The target is a DUF2487 domain-containing protein from Thermoactinomyces.

Target sequence: MRLDQINQDGWKEVAAFVDTLCLPVASVRIKEKDLDIKNGKMVRYFAEELEKTLTGRLLLLPSISYTGQNPEVFKSYFHEIIKDIRQSGFNYFVIVYDGRLKALVEESYGENEQNLLFHAMELSPEATQSEMEEETRKLYEKVLELWQHQS

Starting minibinder sequence: MSKEQKNVVKAIEDILSYARRVGRSTEKLKIDLENVTPESAFEWILNLFKEFGQVPDEELKKQIKKLRINLYRAIYEFSEQLRKAARENQ

Backbone model:
């Protein structure tokens, strides 16, 4: 299910079974009218493909698109967003993000965050259809593994 | 019927069998299993959640959540088989 398309009347009927939030972090940048948008489009594409394969269990949030150029401001913002969504009543959290942010994300979060999956999108914008399908499969399998680690 | 389609049918039947075994009606959970598609299977999952989402029975919800994992995997594999077959016909 996608938050920007949700019907409120239908949400309450299924909400008990929708247990996974997906947050895309797209990292769009514009400098001197140069549009740096390809990585952001890739992040959104894979988050949308993941939602399709997990219809009825995953709620896809609108992407974070502008991350700025100040790393301390980004880390503070990112921490606040993650803290807030972890208090939403959902059980699993999937962050699909631009691989250029990997160092900042890894400074903020270790590998042992409970029910929290970070997937850095490091695939080239020139990736083949086969490489894109394999990346979709890898992300899907990580989410299945996330669910199987629950107690 | 392909192996992948049969796996979707089995995963749906396992859920229906559980629901009936614990005394729940499945009359609102009809699906044409002979012609199931990934899309109709996802629609069925949403109907399943709608039927049981507001029932005050936590054990029922827990078991449905456990059983649905096989269905999501079966639908994924069925979708992949259909995409592969479509590419081979072009």
């Amino acid at each position: 299910m996608r938050l920007d398309q949700i019907n409120q009347d239908g949400w309450k009927e299924v909400a008990a079974f929708v247990d996974t939030l997906c947050l895309p972090v797209a990292s769009v940048r514009i400098k001197e009218k140069d549009l740096d948008i390809k990585n952001g489009k890739m992040v959104r594409y894979f988050a949308e493909e993941l939602e399709k394969t997990l219809t009825g269990r995953l709620l896809l949030l609108p992407s974070i698109s502008y991350t700025g150029q100040n790393p301390e401001v980004f880390k503070s913002y990112f921490h606040e967003i993650i803290k807030d969504i972890r208090q939403s009543g959902f059980n699993y959290f999937v962050i699909v993000y631009d691989g250029r942010l990997k160092a900042l994300v890894e400074e903020s979060y270790g590998e042992n965050e409970q029910n929290l999956l970070f997937h850095a999108m490091e695939l080239s914008p020139e990736a083949t259809q086969s490489e894109m399908e394999e990346e979709t499969r890898k992300l899907y399998e990580k989410v299945l593994e996330l669910w199987q680690h629950q107690s | 019927m392909s192996k992948e389609q049969k796996n979707v049918v089995k995963a749906i039947e396992d859920i229906l069998s559980y629901a009936r075994r614990v005394g729940r009606s499945t009359e609102k959970l009809k699906i044409d299993l002979e012609n199931v598609t990934p899309e109709s299977a996802f629609e069925w999952i949403l109907n399943l959640f709608k039927e049981f989402g507001q029932v005050p029975d936590e054990e029922l919800k827990k078991q449905i959540k456990k059983l649905r994992i096989n269905l999501y995997r079966a639908i994924y594999e069925f979708s992949e088989q259909l995409r592969k077959a479509a590419r081979e016909n072009q």

All structures and effects on binding described here are predicted by computation, and none has been measured in an experiment.

## Candidate 1: I64F

The substitution I64F, in helix 3 of the binder, sharply decreases predicted affinity. In the starting design, I64 rests against target F17. With phenylalanine in its place, the calculation finds no reliable binding arrangement, so there are no new contacts to read. Both side chains are hydrophobic, which suggests a problem of shape: a broad, rigid ring may not fit where isoleucine does. The starting design remains the running best.

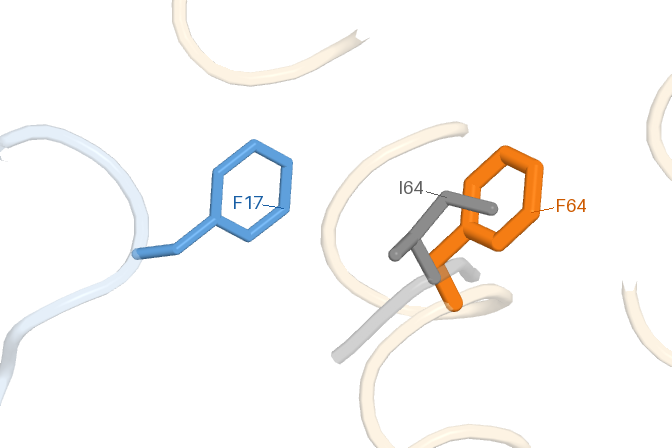
I64F beside target F17, with the variant overlaid on the earlier design's pose and with the old side chain in gray, the new one in orange and the target in blue. The close-ups each come from a single predicted structure, whose polar contacts are dashed; only those that persist from model to model count as bonds in the text.

## Candidate 2: L46Y

With L46Y in helix 2, the binder ranks far lower than the running best. The leucine lies against target T55, whereas the tyrosine variant cannot be placed on the target with confidence. Tyrosine is longer and carries a hydroxyl that needs water or a hydrogen-bonding partner, so crowding or burial of that group is a possible cause. Leucine stays.

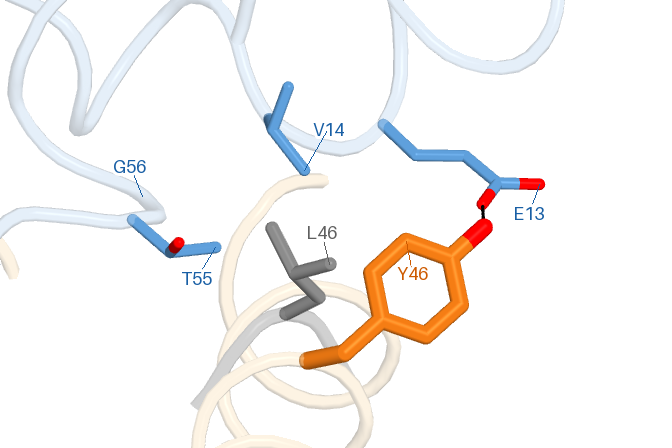
L46Y with target E13, V14, T55 and G56.

## Candidate 3: F42D, F52E and R73M

This candidate combines F42D and F52E in helix 2 with R73M in helix 3, and the calculation strongly disfavors it. Beforehand, binder F42 covers target T53 and T55, binder F52 meets target F17, and binder R73 only grazes target Y140 and L144. Afterward, no dependable complex emerges. Exchanging aromatic rings for carboxylates plausibly removes nonpolar packing and adds charges that are costly to bury, but the loss cannot be assigned to any one substitution. None is kept.

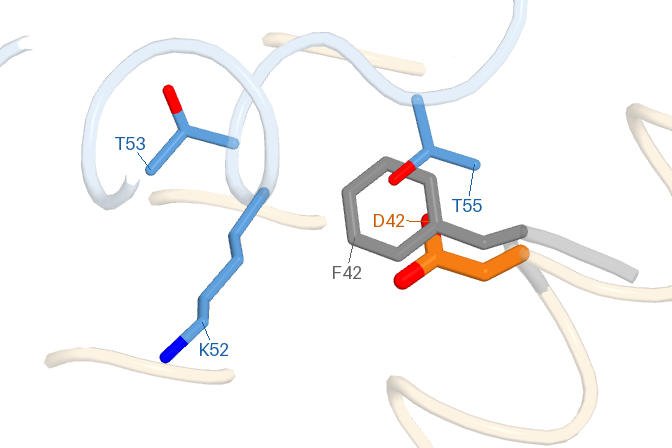
F42D near target K52, T53 and T55, with the variant superimposed on the earlier design's pose.

## Candidate 4: Y72V

Predicted affinity falls steeply with Y72V in helix 3. The binder's tyrosine nestles against target L54, T55 and R57 and hydrogen-bonds to the backbone of T55 and R57, while its own backbone bonds to target Y140. The valine variant has no trustworthy bound model. A short, branched side chain can supply neither the ring's surface nor the hydroxyl's bonds, so Y72 appears to be an anchor. It is retained.

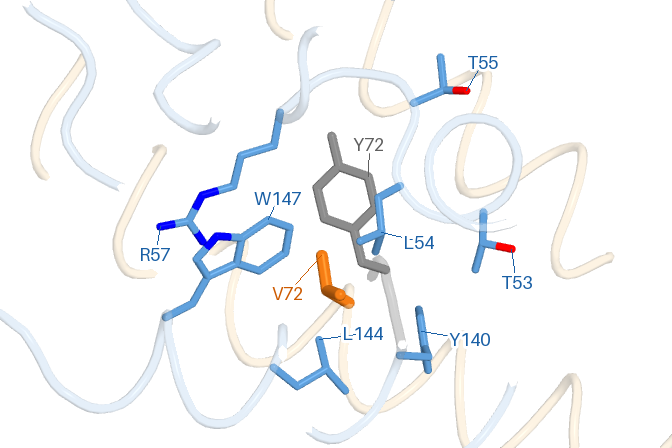
Y72V among target T53, L54, T55, R57, Y140, L144 and W147.

## Candidate 5: F42D, K65R and Y72H

Together, F42D in helix 2 and K65R and Y72H in helix 3 rank far below the running best. Besides the binder rings at positions 42 and 72, this set alters K65, which lies along target F17 and hydrogen-bonds to the backbone of target A16. The resulting binding geometry is too uncertain to interpret. Histidine probably cannot reach the backbone groups that tyrosine does, although either of the other substitutions could also contribute. The starting design stays in place.

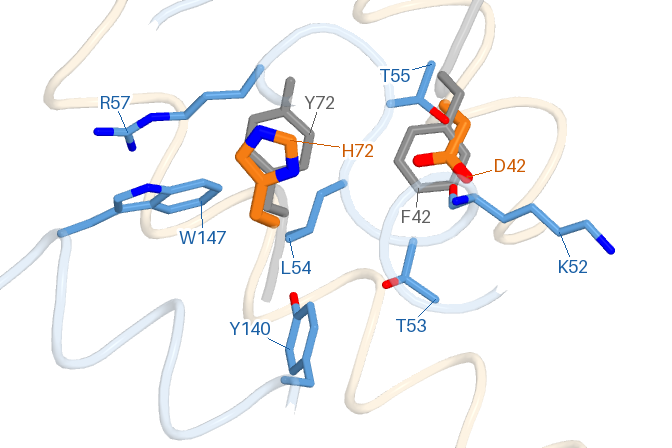
Y72H and F42D with target K52, T53, L54, T55, R57, Y140 and W147.

## Candidate 6: A85E

A85E, near the end of helix 3, increases predicted affinity. Neither alanine nor glutamate makes a persistent contact with the target here, so the contacts do not explain the gain. An effect on helix stability or overall charge is conceivable. A85E is carried forward in the new running best.

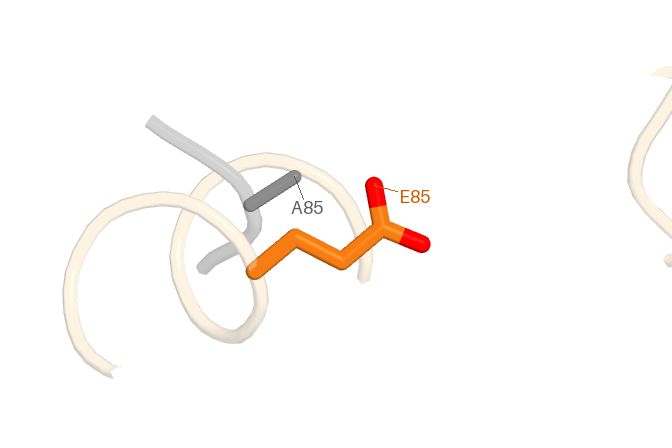
A85E on the binder, with no target residue near enough to draw.

## Candidate 7: R73K

The calculation heavily disfavors R73K in helix 3. In the running best, the arginine merely brushes target Y140, E141, L144 and Q148, yet the lysine variant yields no convincing placement on the target. The positive charge is preserved, and such light contacts do not account for so large a drop. Arginine stays.

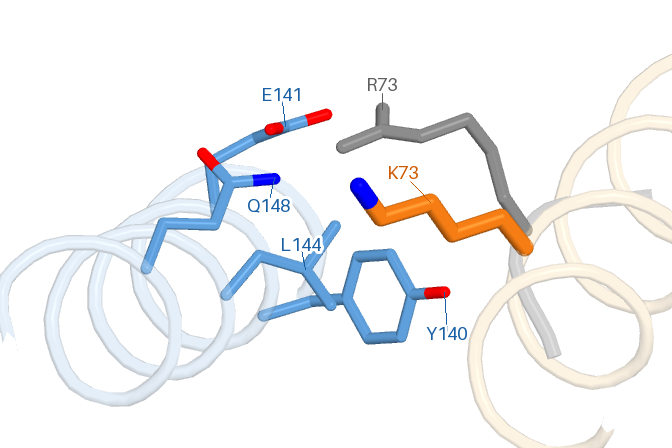
R73K near target Y140, E141, L144 and Q148, with the variant laid over the earlier design's pose.

## Candidate 8: F42S, Y76F and E80L

Combining F42S in helix 2 with Y76F and E80L in helix 3 leaves predicted affinity about unchanged. Binder S42 only skims target K52 and T55, giving up the ring's packing. Binder F76 keeps the tyrosine's contacts with target T53, R137 and Y140 and adds T136. Binder L80 loses the glutamate's salt bridge to target R137 and has just a glancing contact with that residue and E133.

Elsewhere, binder E77 takes over the pairing with target R137, though it also comes near the like charge of target E141. Binder R83 gains a salt bridge to target E49, and binder F52 loses touch with target F17. These gains and losses may offset each other. The set is not carried forward.

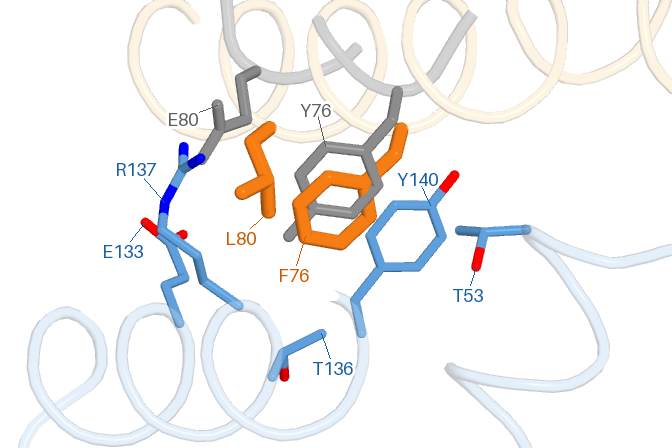
Y76F and E80L with target T53, E133, T136, R137 and Y140.

## Candidate 9: R24Y

R24Y, in a binder loop, ranks about level with the running best. Neither side chain engages the target in a sustained way, which fits the indifference to swapping a charge for an aromatic ring. The running best keeps R24.

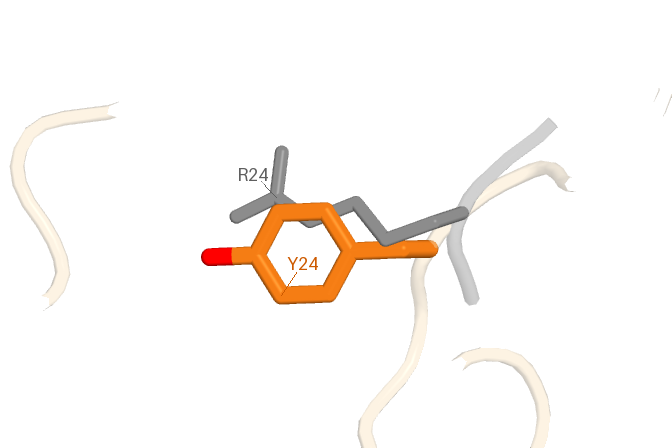
R24Y on the binder, with no target residue within drawing distance.

## Candidate 10: A19L, F42Y and A86K

With A19L in helix 1, F42Y in helix 2 and A86K in helix 3, the candidate ranks higher. Binder positions 19 and 86 have no lasting target contact before or after. At position 42 the ring still sits against target T53 and gains a hydrogen bond to that residue's backbone, while its packing against target T55 is not seen in this model.

Adding a hydroxyl that reaches the target backbone while preserving the ring is a reasonable explanation. However, F42Y is not tested alone, and the other substitutions might act through the binder's fold. All three join A85E in the running best.

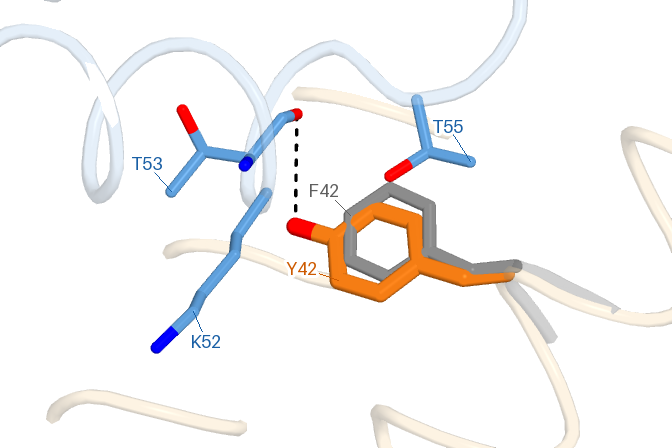
F42Y beside target K52, T53 and T55.

## Candidate 11: W44F

Predicted affinity decreases with W44F in helix 2. Neither ring is in steady contact with the target, so the interface offers no direct explanation. The larger tryptophan may support the binder's own core, holding helix 2 in position. It is kept.

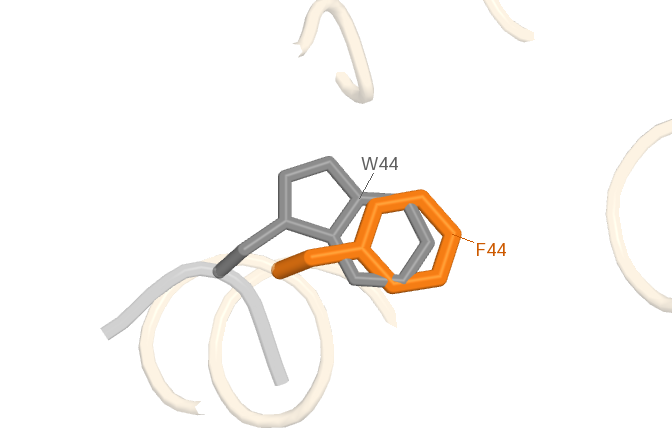
W44F on the binder, with no target residue close enough to appear.

## Candidate 12: R68N

R68N, in helix 3, is favored by the calculation. The arginine hydrogen-bonds to the backbone of target F17 and forms a salt bridge with target D19, but it also presses against target R57, another positive charge. The shorter asparagine makes no persistent target contact.

Other binder residues fill in. K65 gains a salt bridge to target D19 and a hydrogen bond from its own backbone to target R57, and binder F49 now packs against R57 too. A likely reading is that removing the arginine relieves repulsion and crowding while D19 still finds a partner. R68N enters the running best.

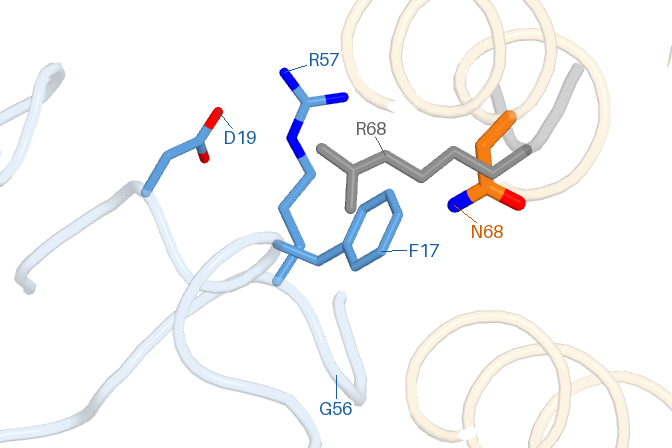
R68N with target F17, D19, G56 and R57.

## Candidate 13: R73K

Made on the current running best, R73K produces no appreciable change in predicted affinity. Binder R73 now lies against target L144 and hydrogen-bonds to target Q148, and its backbone bonds to target Y140. Lysine preserves all of this except the bond to Q148, which therefore seems dispensable here.

The same substitution is strongly disfavored in candidate 7, so its effect depends on the rest of the binder. Perhaps the intervening substitutions make the interface more tolerant. R73 is retained.

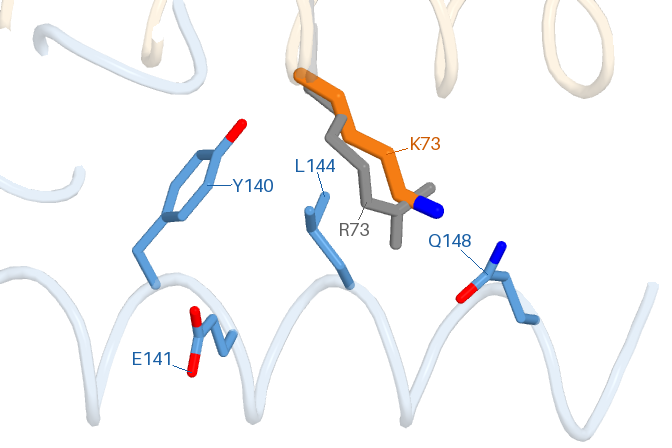
R73K alongside target Y140, E141, L144 and Q148.

## Candidate 14: Q54R, K65E and Y76N

Q54R in a binder loop, together with K65E and Y76N in helix 3, greatly decreases predicted affinity. Binder R54 scarcely reaches target E13, against which the glutamine rests. Binder E65 still lies along target F17 and R57, but it loses the lysine's hydrogen bonds and puts a negative charge beside target D19 in place of a salt bridge. Binder N76 keeps contact with target Y140 but gives up T53 and R137, including the bond to the R137 backbone.

Binder Y42, F49 and K61 also lose contact with target T55, V14 and A16, respectively, while binder R73 gains a salt bridge to target E141. The charge reversal and the lost ring are both plausible causes, but their effects cannot be separated. The set is dropped.

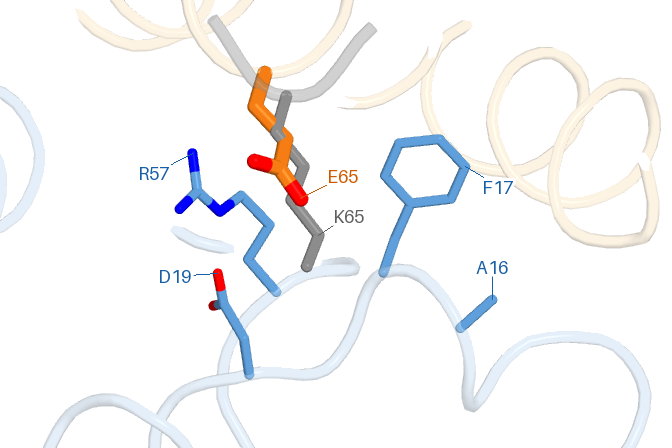
K65E with target A16, F17, D19 and R57.

## Candidate 15: L46H

The calculation neither favors nor disfavors L46H in helix 2. Histidine gives up the leucine's packing against target T55 and makes only faint contact with target V14. Binder E77 gains a salt bridge to target R137, while binder Y76 loses its bond to that residue's backbone. Leucine thus appears replaceable. The contrast with L46Y could reflect histidine's smaller ring or the substitutions adopted since then. L46 stays.

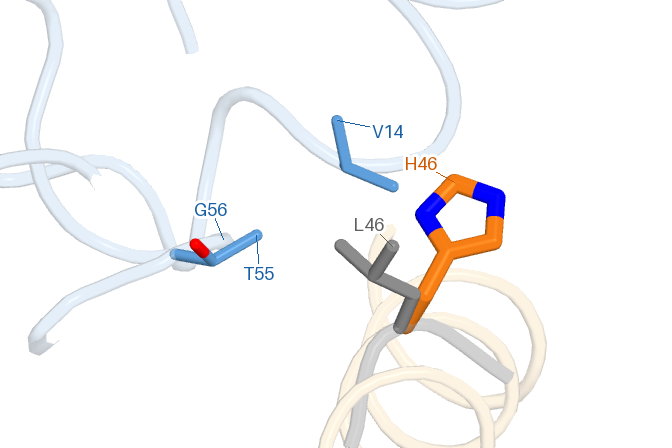
L46H near target V14, T55 and G56.

## Candidate 16: Q54L

With Q54L in the loop between helices 2 and 3, the ranking is essentially unchanged. Leucine rests against target E13 as glutamine does, suggesting that this contact does not require an amide. The substitution is not adopted.

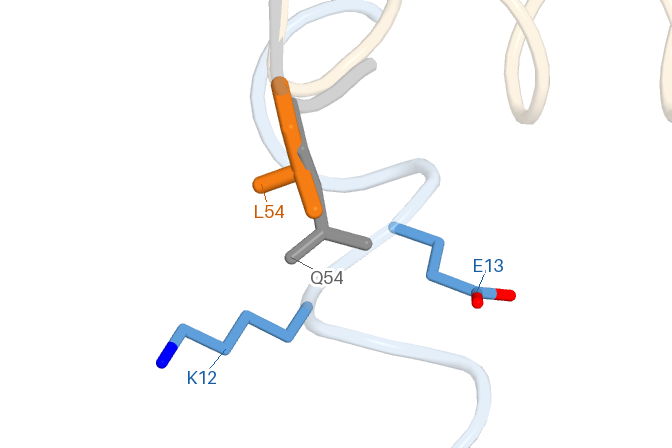
Q54L beside target K12 and E13.

## The overall best and what the predictions favor

Candidate 12 is the overall best. It carries A19L, F42Y, R68N, A85E and A86K, ranks far higher than the starting design, and has a confidently predicted interface.

Final sequence: MSKEQKNVVKAIEDILSYLRRVGRSTEKLKIDLENVTPESAYEWILNLFKEFGQVPDEELKKQIKKLNINLYRAIYEFSEQLRKEKRENQ

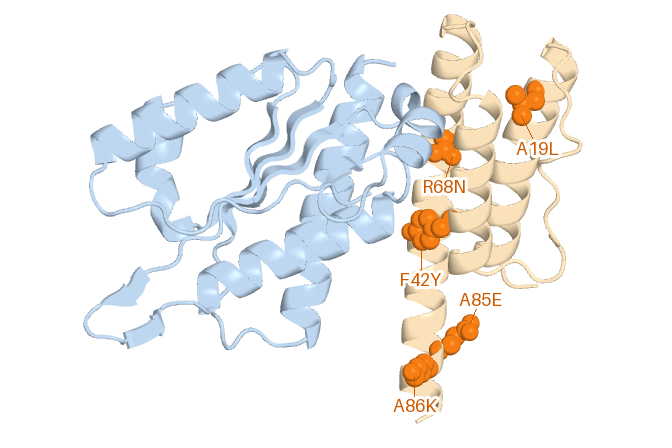
The whole final complex, with the target in pale blue, the binder in pale orange and the side chains that differ from the start as orange spheres.

The predictions favor a binder whose helices 2 and 3 present aromatic side chains to the target's stretch from T53 to R57 and the nearby helix bearing Y140. Tyrosine at binder position 72 has the clearest support, combining broad packing with hydrogen bonding to the target backbone. Binder Y42 and Y76 use similar chemistry, though serine and phenylalanine, respectively, are tolerated there in one combined candidate.

Around target F17, the favored design places hydrophobic F49, F52 and I64 and the long side chains of K61 and K65. Near target D19 and R57, the preferred pairing is a positive lysine at binder position 65 with a short, neutral residue at 68. Binder I69 and R73 cover the target's L144, W147 and Q148 patch, while binder E80 and R87 pair with the opposite charges of target R137 and E133. Away from the interface, tryptophan at 44 and glutamate at 85 are preferred for reasons the contacts do not reveal.

The predictions argue against phenylalanine at binder position 64, tyrosine at 46, valine at 72, and an arginine at 68 beside the target's R57. Acidic residues at 42, 52 and 65 and asparagine at 76 also look unfavorable, although that evidence comes only from combined substitutions. Lysine at 73 is tolerated in the final design but strongly disfavored in an earlier one, so arginine is the safer predicted choice.